# Refining a minibinder against GstB

The target is GstB, a glutathione S-transferase from Rhodobacterales; the sequence shown may be one domain of it. The binding site spans helices and loops that mix aromatic, polar and charged side chains.

Target sequence: MTPVLWGRKSSVNVQKVMWMLAEIGRAYERIDAGFTYGQVGTSTFSQMNPNRRVPVWQDGDFSLWESHAILRHLARSNGPVGYDAVADQWMEFVTSTLQPPFISVFYQTVRLPKETRNKDILEQQSDILNAALAVIESRLSTVDWLNGTEFSTAEIAMGPVMHRIFDIDWDRKDVPAIQRWLHRLRDRPAFQNCVMISYDELRGDLNGFTVTS

Starting binder, 69 residues: GIREAIAETRATILRQLDAIAKSDNPNAKSVIKYVKSLMKEAEKLKDEDPLALLEKLKAIKNDTQSQDV

Predicted complex (target, then binder):
Amino acid sequence: MTPVLWGRKSSVNVQKVMWMLAEIGRAYERIDAGFTYGQVGTSTFSQMNPNRRVPVWQDGDFSLWESHAILRHLARSNGPVGYDAVADQWMEFVTSTLQPPFISVFYQTVRLPKETRNKDILEQQSDILNAALAVIESRLSTVDWLNGTEFSTAEIAMGPVMHRIFDIDWDRKDVPAIQRWLHRLRDRPAFQNCVMISYDELRGDLNGFTVTS
Amino acid sequence: GIREAIAETRATILRQLDAIAKSDNPNAKSVIKYVKSLMKEAEKLKDEDPLALLEKLKAIKNDTQSQDV
Repeated sequence: MTPVLWGRKSSVNVQKVMWMLAEIGRAYERIDAGFTYGQVGTSTFSQMNPNRRVPVWQDGDFSLWESHAILRHLARSNGPVGYDAVADQWMEFVTSTLQPPFISVFYQTVRLPKETRNKDILEQQSDILNAALAVIESRLSTVDWLNGTEFSTAEIAMGPVMHRIFDIDWDRKDVPAIQRWLHRLRDRPAFQNCVMISYDELRGDLNGFTVTS
Repeated sequence: GIREAIAETRATILRQLDAIAKSDNPNAKSVIKYVKSLMKEAEKLKDEDPLALLEKLKAIKNDTQSQDV
């Protein structure tokens, strides 16, 4: 039975899993879920993930939620994507420190229509996001890869988020080490195919989103 | 029936908004304003196309539950 990844491809968390699967050469089918695609409210989906969020990895009778847990599950000894304690440390940094202010900035610049945005929140959250970037910039100023040695699950967890951080229009400080690191990721075919995907469907100003008549 | 599904879906969205209002989410006010405007627009279908109203409310519910980007 072919494994199934549940989630819309415009989700950064789904993109992490899509990219991991491509890098390790694992076949799967993807089913749109979340946002206006639905599925997350069905009893079938909620039995797999009680939080009703994407991504969900389904491999026969086994199911797993939390994108970073799925990445750890897919990581293999001697595989093309490394995994160690330092990589895991950076995966935790993404969850605890990078993604929360990024989500706020994304909401105030892309997700929400202009009339519902808040300039003071954008400024506050931009300061927090730039502080998180400074920590990453310092690390990447001295090493090629976040764990210090190799391309790893740290890249998989951080890359999709960082691609968006660079792609949206906000007051980002100059971070040349991150920029060089991101350029190397953007040169990978798997990153191009799995991460460099339109998120126009998420733009509040482009639609009365999903509510079509 | 469809009237009960509409009421249940509306109630679910309102509970989601209450949870957002009580959370530490810095975007809470902006999100609540946006979701309420979508609900108001969808409710215009109440008498003319209640099935379409239900589908729009389900989409709003799904979006409100999702916090990912």

Every structure and outcome here comes from computation, and none has been measured in a lab.

At the start, the binder's helix 2 lies along target residues S104, Y107, Q108 and T116. Its helix 3 and tail reach the target's R8, F35 and R111, with binder V69 resting among target F102, I103, F106 and Y107. Each step mutates the parent, the best binder so far, and is compared with it.

## 1. S30→N

As a result of S30→N, predicted affinity decreases. In helix 2, the serine hydrogen-bonds to the backbone of target T116. Asparagine instead bonds to target S104 and Q108 and leans on Y107, while binder K33 loses its bond to the backbone of target E115. The new contacts apparently do not make up for the lost hold on the backbone, and the parent keeps S30.

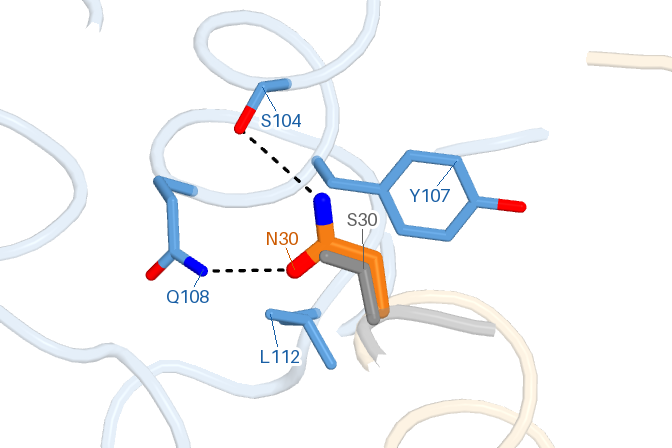
S30→N near target S104, Y107, Q108 and L112, with the old side chain gray, the new one orange and target residues blue. The close-ups each come from a single predicted structure, whose polar contacts are dashed; some don't hold up in repeat predictions, and the text doesn't count them.

## 2. L38→M + A59→V + D63→A + T64→F

The L38→M + A59→V + D63→A + T64→F variant's modelled affinity for the target increases. In helix 3, V59 meets target T36, F209 and V211, where alanine only grazed T36. Binder F64 reaches target R111 and F209, whereas threonine had no stable contact. Binder A63 gives up the salt bridge to target R111 but bonds to it through the backbone, and M38, like leucine, touches target F209.

Added hydrophobic contact may explain the gain, though no single mutation can be credited. All four pass into the new parent.

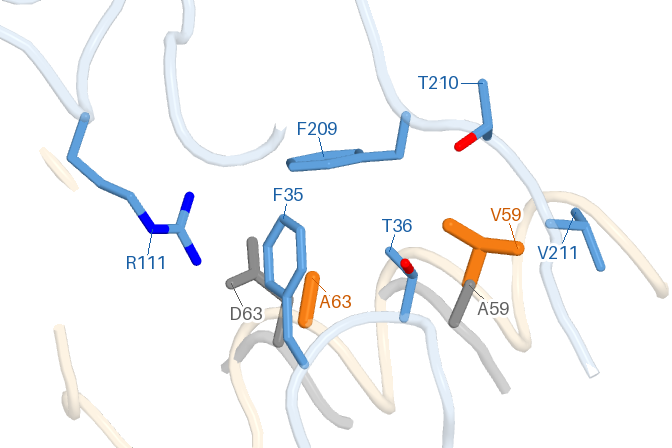
D63→A and A59→V, with target F35, T36, R111, F209 and V211.

## 3. K61→L + A63→D

Introduced into this binder, K61→L + A63→D is a predicted improvement for binding. The restored aspartate still lies against target F35 and forms salt bridges with R8 and R111, which alanine cannot do. Binder position 61 has no lasting target contact as either residue. Charge pairing is the likelier cause, although an effect of leucine on helix 3 cannot be excluded. Both mutations are kept.

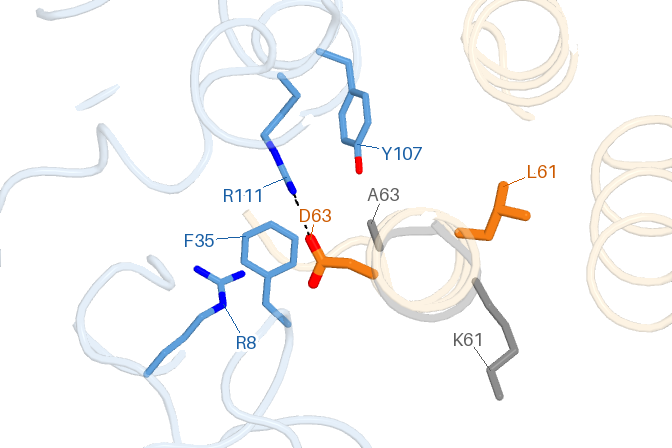
A63→D and K61→L, with target R8, F35, Y107 and R111.

## 4. N27→F + V31→P

With N27→F + V31→P, expected affinity falls sharply. In the parent, N27 hydrogen-bonds to target Q108, and both N27 and V31 rest against target Y107. The variant cannot be placed reliably, so its contacts are unknown. Phenylalanine's side chain cannot replace that bond, and proline tends to disrupt a helix, so either could be responsible. The parent stands.

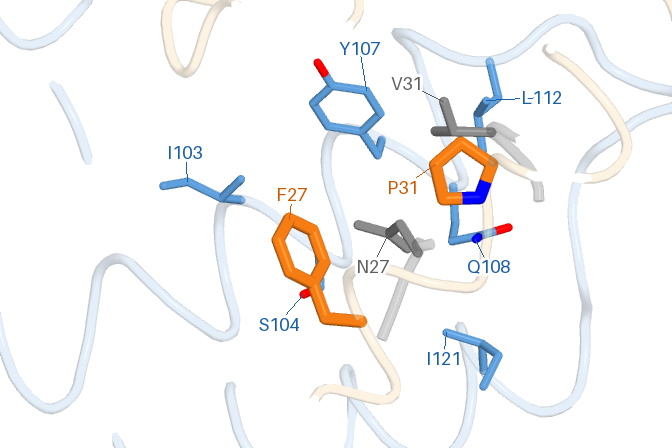
N27→F + V31→P laid onto the parent's pose, near target S104, Y107 and Q108.

## 5. N27→L + S30→Q + V59→S + Q65→Y

The N27→L + S30→Q + V59→S + Q65→Y variant's computed affinity drops steeply. Again, its position on the target is uncertain. In the parent, N27 and S30 bond to target Q108, V59 touches target F35 and T36, and the backbone of Q65 bonds to target R53. Disturbing both helices at once may be too much, but the blame cannot be apportioned. Nothing is carried forward.

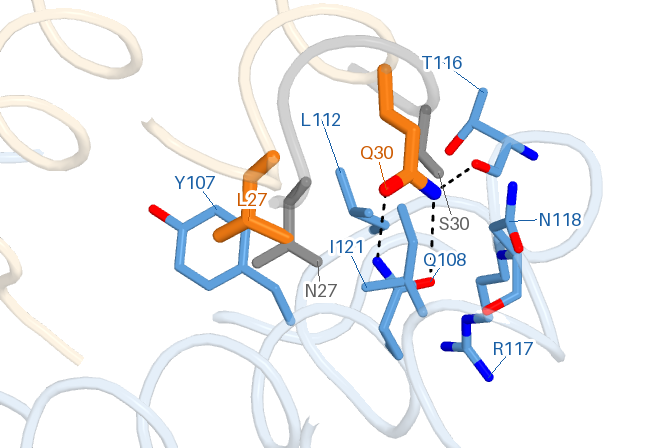
S30→Q and N27→L, with target Y107, Q108, T116 and N118.

## 6. N27→L + V59→N

In this binder, N27→L + V59→N is a large setback for predicted binding. Leucine keeps contact with target S104 and Y107 but cannot hydrogen-bond to Q108. Binder N59 still meets target T36 but loses F35. A nonpolar group beside polar partners and a polar group near an aromatic ring could both be costly. Neither is kept.

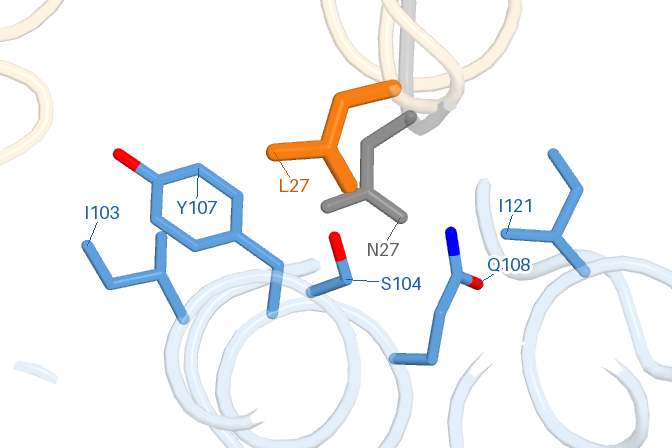
N27→L beside target S104, Y107 and Q108.

## 7. N27→D

As a result of N27→D, modelled affinity increases. Aspartate keeps the hydrogen bond to target Q108 and adds one to S104, while giving up contact with Y107. Binder K33 also regains its bond to the backbone of target E115. This mutation stands alone, so the gain is its own, probably because a carboxylate of about asparagine's size accepts bonds from both polar neighbors. D27 joins the parent.

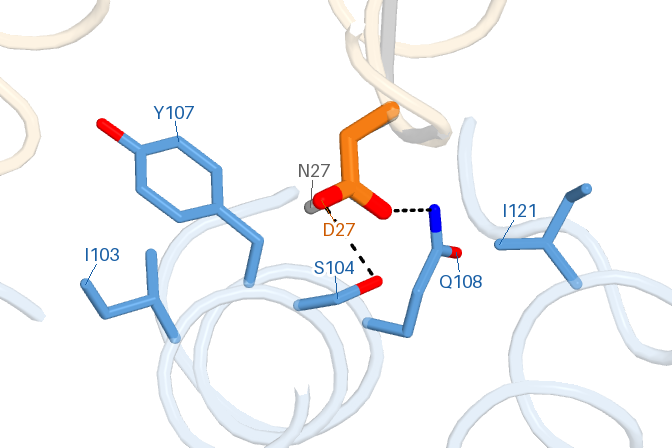
N27→D beside target S104, Y107 and Q108.

## 8. V59→A + I60→F + D68→E

The V59→A + I60→F + D68→E variant's predicted affinity rises. Binder F60 lies against target Y107 and R111, where isoleucine touched F209. In the tail, E68 preserves the salt bridge to target R8 and the hydrogen bond to S11, while its backbone bonding moves from target R8 to Y107 and R111. Binder A59 still reaches target F35 and T36.

The aromatic ring and the longer acid are both plausible contributors, but neither is isolated. This variant becomes the parent.

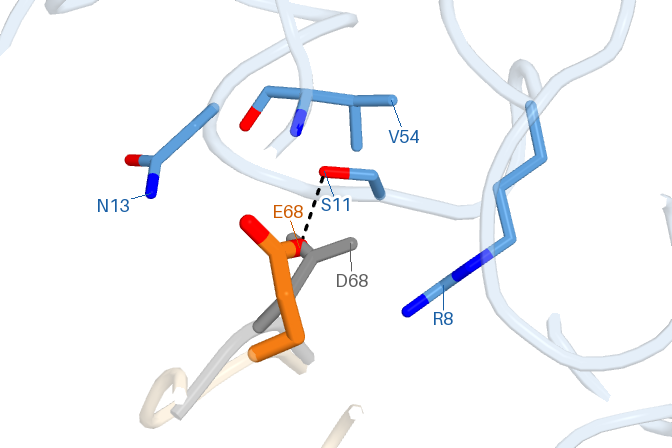
D68→E with target R8, S11, N13 and V54.

## 9. S30→M + E41→A + F60→M

Introduced together, S30→M + E41→A + F60→M is a major setback for computed binding. Binder M30 touches target T116 and N118 but lacks serine's hydrogen bonds to Q108 and T116. Binder M60 only brushes target F35 and Y107, and position 41 remains without a stable partner. Lost polar bonds and lost ring packing may both matter. The parent is unchanged.

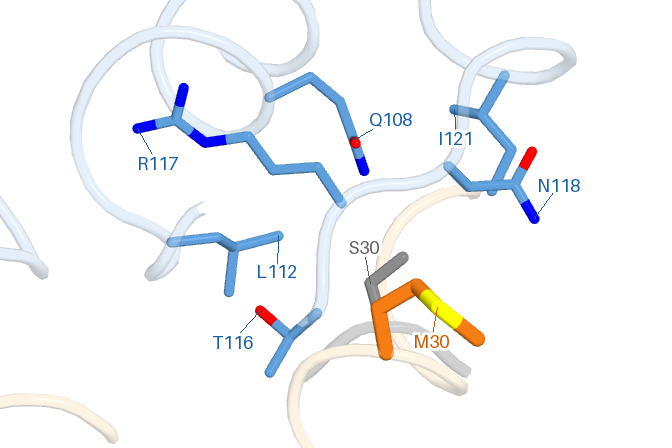
S30→M among target Q108, T116 and N118.

## 10. L45→Y

After L45→Y, expected affinity holds. This binder loop residue rests on target V211 as leucine and merely skims it as tyrosine, which suggests that the contact contributes little. With no clear gain, the parent keeps L45.

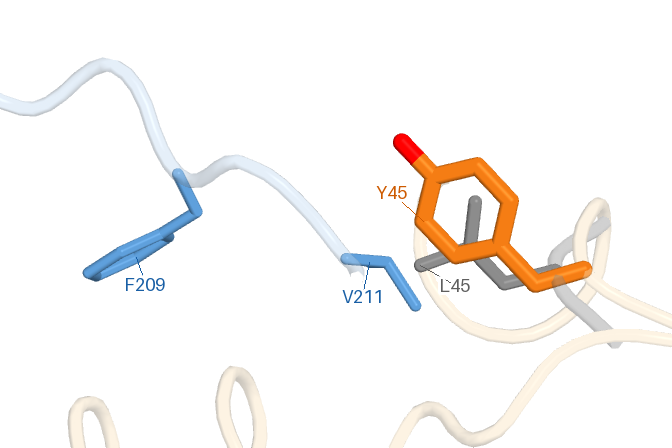
L45→Y near target F209 and V211.

## 11. Y34→W + D63→A + F64→V + E68→D

The Y34→W + D63→A + F64→V + E68→D variant's modelled affinity decreases greatly. The binder shifts, and W34 adds target R111 and F209 to tyrosine's contacts. However, binder positions 63 and 68 lose their salt bridges, and V64 lacks phenylalanine's contact with target Y107. The larger ring seems unable to offset these losses. D63→A was also part of the gain in step 2, so its context matters. The variant is set aside.

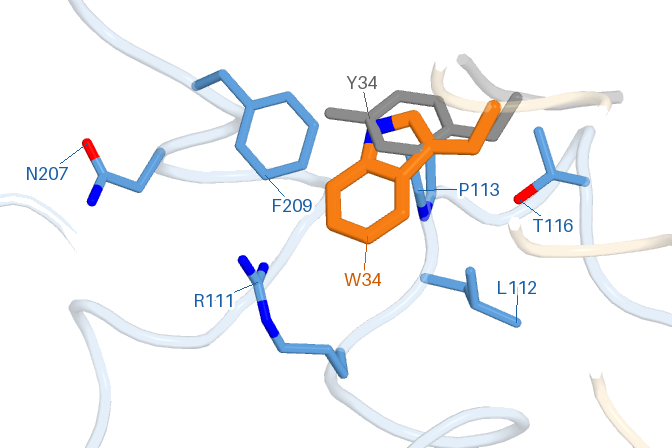
Y34→W with target R111, L112, P113, T116 and F209.

## 12. S30→D + E41→I + D63→F + F64→L

In this binder, S30→D + E41→I + D63→F + F64→L is a severe setback for predicted binding. The binder settles differently, with I41 now touching target P113 and F209. Binder F63 holds target F35 but forms no salt bridges, L64 loses target Y107, and D30 lacks serine's hydrogen bonds. Binder D27 also leaves target S104. The new nonpolar contacts probably fail to repay these losses, and the parent stays.

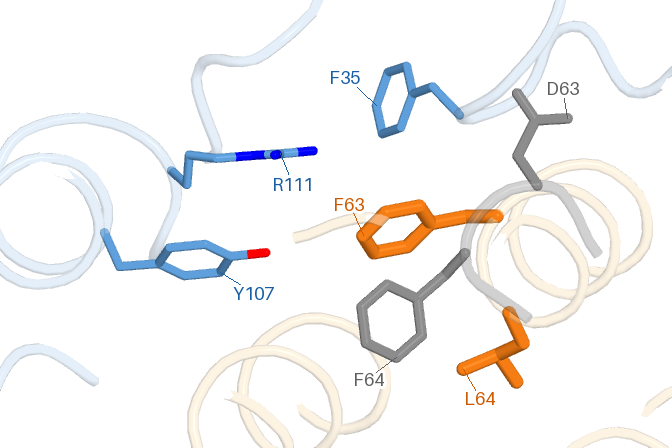
D63→F and F64→L, with target F35, Y107 and R111.

## 13. S30→H + E41→Q

As a result of S30→H + E41→Q, computed affinity decreases. Histidine leans on target N118 in place of serine's bonds to Q108 and the T116 backbone. Binder position 41 has no steady partner before or after, so position 30 is the likelier cause. As in step 1, a larger residue seems unable to reproduce serine's geometry. Neither mutation is retained.

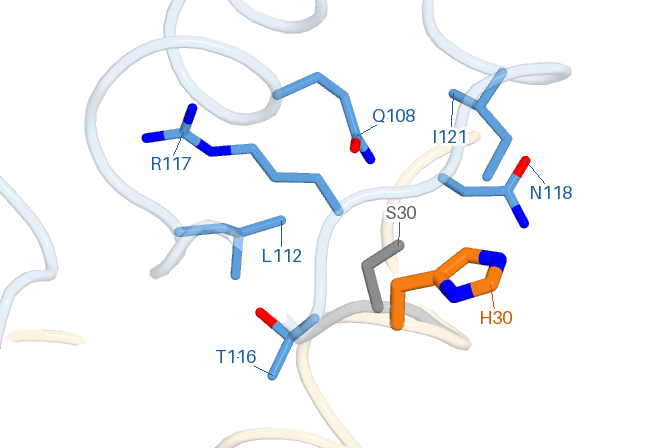
S30→H among target Q108, T116 and N118.

## 14. K56→D + A59→M + D63→W + F64→G

The K56→D + A59→M + D63→W + F64→G variant's expected affinity is far lower. In a shifted pose, binder W63 touches target F35, R111 and F209 but cannot pair charges. Binder M59 leaves target F35 and T36, G64 loses target Y107, and position 56 stays at the fringe. Besides these losses, glycine may loosen helix 3. The parent remains.

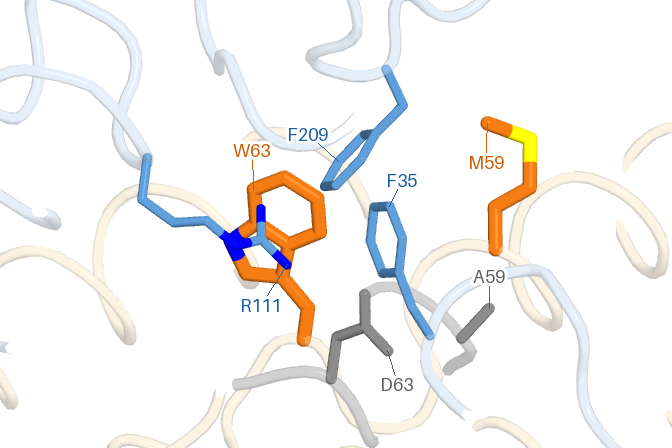
D63→W and A59→M, with target F35, R111 and F209.

## 15. E41→Q + D63→R

Introduced into this binder, E41→Q + D63→R is a large setback for modelled binding. Arginine lies against target F35 and F209, but the salt bridges to R8 and R111 disappear, and binder A59 loses target F35 and T36. Binder Q41 again makes no lasting contact. Reversing the charge beside the target's arginines is the most plausible cause, and the variant is dropped.

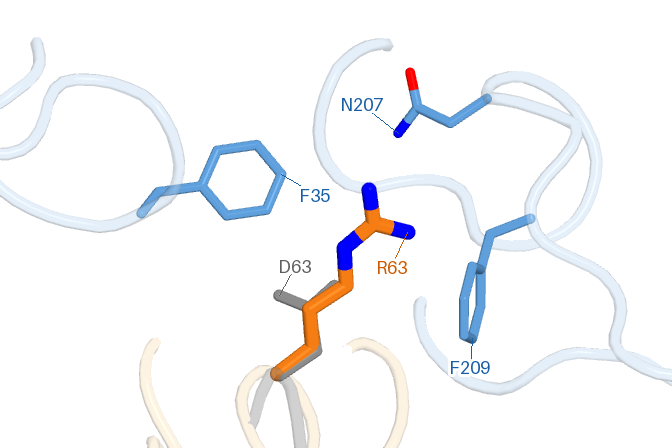
D63→R near target F35, N207 and F209.

## What this target wants

The best design is the parent made in step 8, predicted to bind far better than the start. Its net mutations are N27→D + L38→M + I60→F + K61→L + T64→F + D68→E, and its interface is modelled with confidence.

Final binder: GIREAIAETRATILRQLDAIAKSDNPDAKSVIKYVKSMMKEAEKLKDEDPLALLEKLKAFLNDFQSQEV

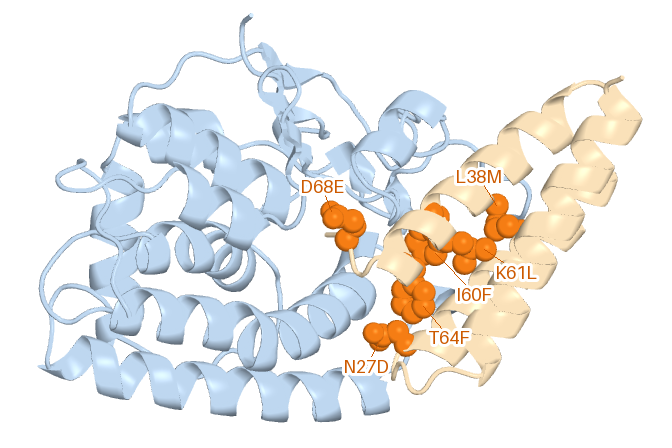
The final complex, with the target pale blue, the binder pale orange and side chains that differ from the start as orange spheres.

On binder helix 2, the predictions favor short hydrogen-bonding side chains: aspartate at 27 for target S104 and Q108, and serine at 30 for target Q108 and the T116 backbone. Single mutations support both choices.

On helix 3 and the tail, they favor acids at 63 and 68 facing the target's arginines, phenylalanines at 60 and 64 against target Y107, and a small nonpolar residue at 59 beside target F35 and T36. These preferences rest on combined mutations and are less certain. Binder Y34 and V69 also pack against the target, though neither is tested alone.

The predictions argue against enlarging binder position 30, making 27 hydrophobic, or putting bulk or positive charge at 63. Removing the rings at 60 and 64, or placing proline or glycine within the contacting helices, also looks risky.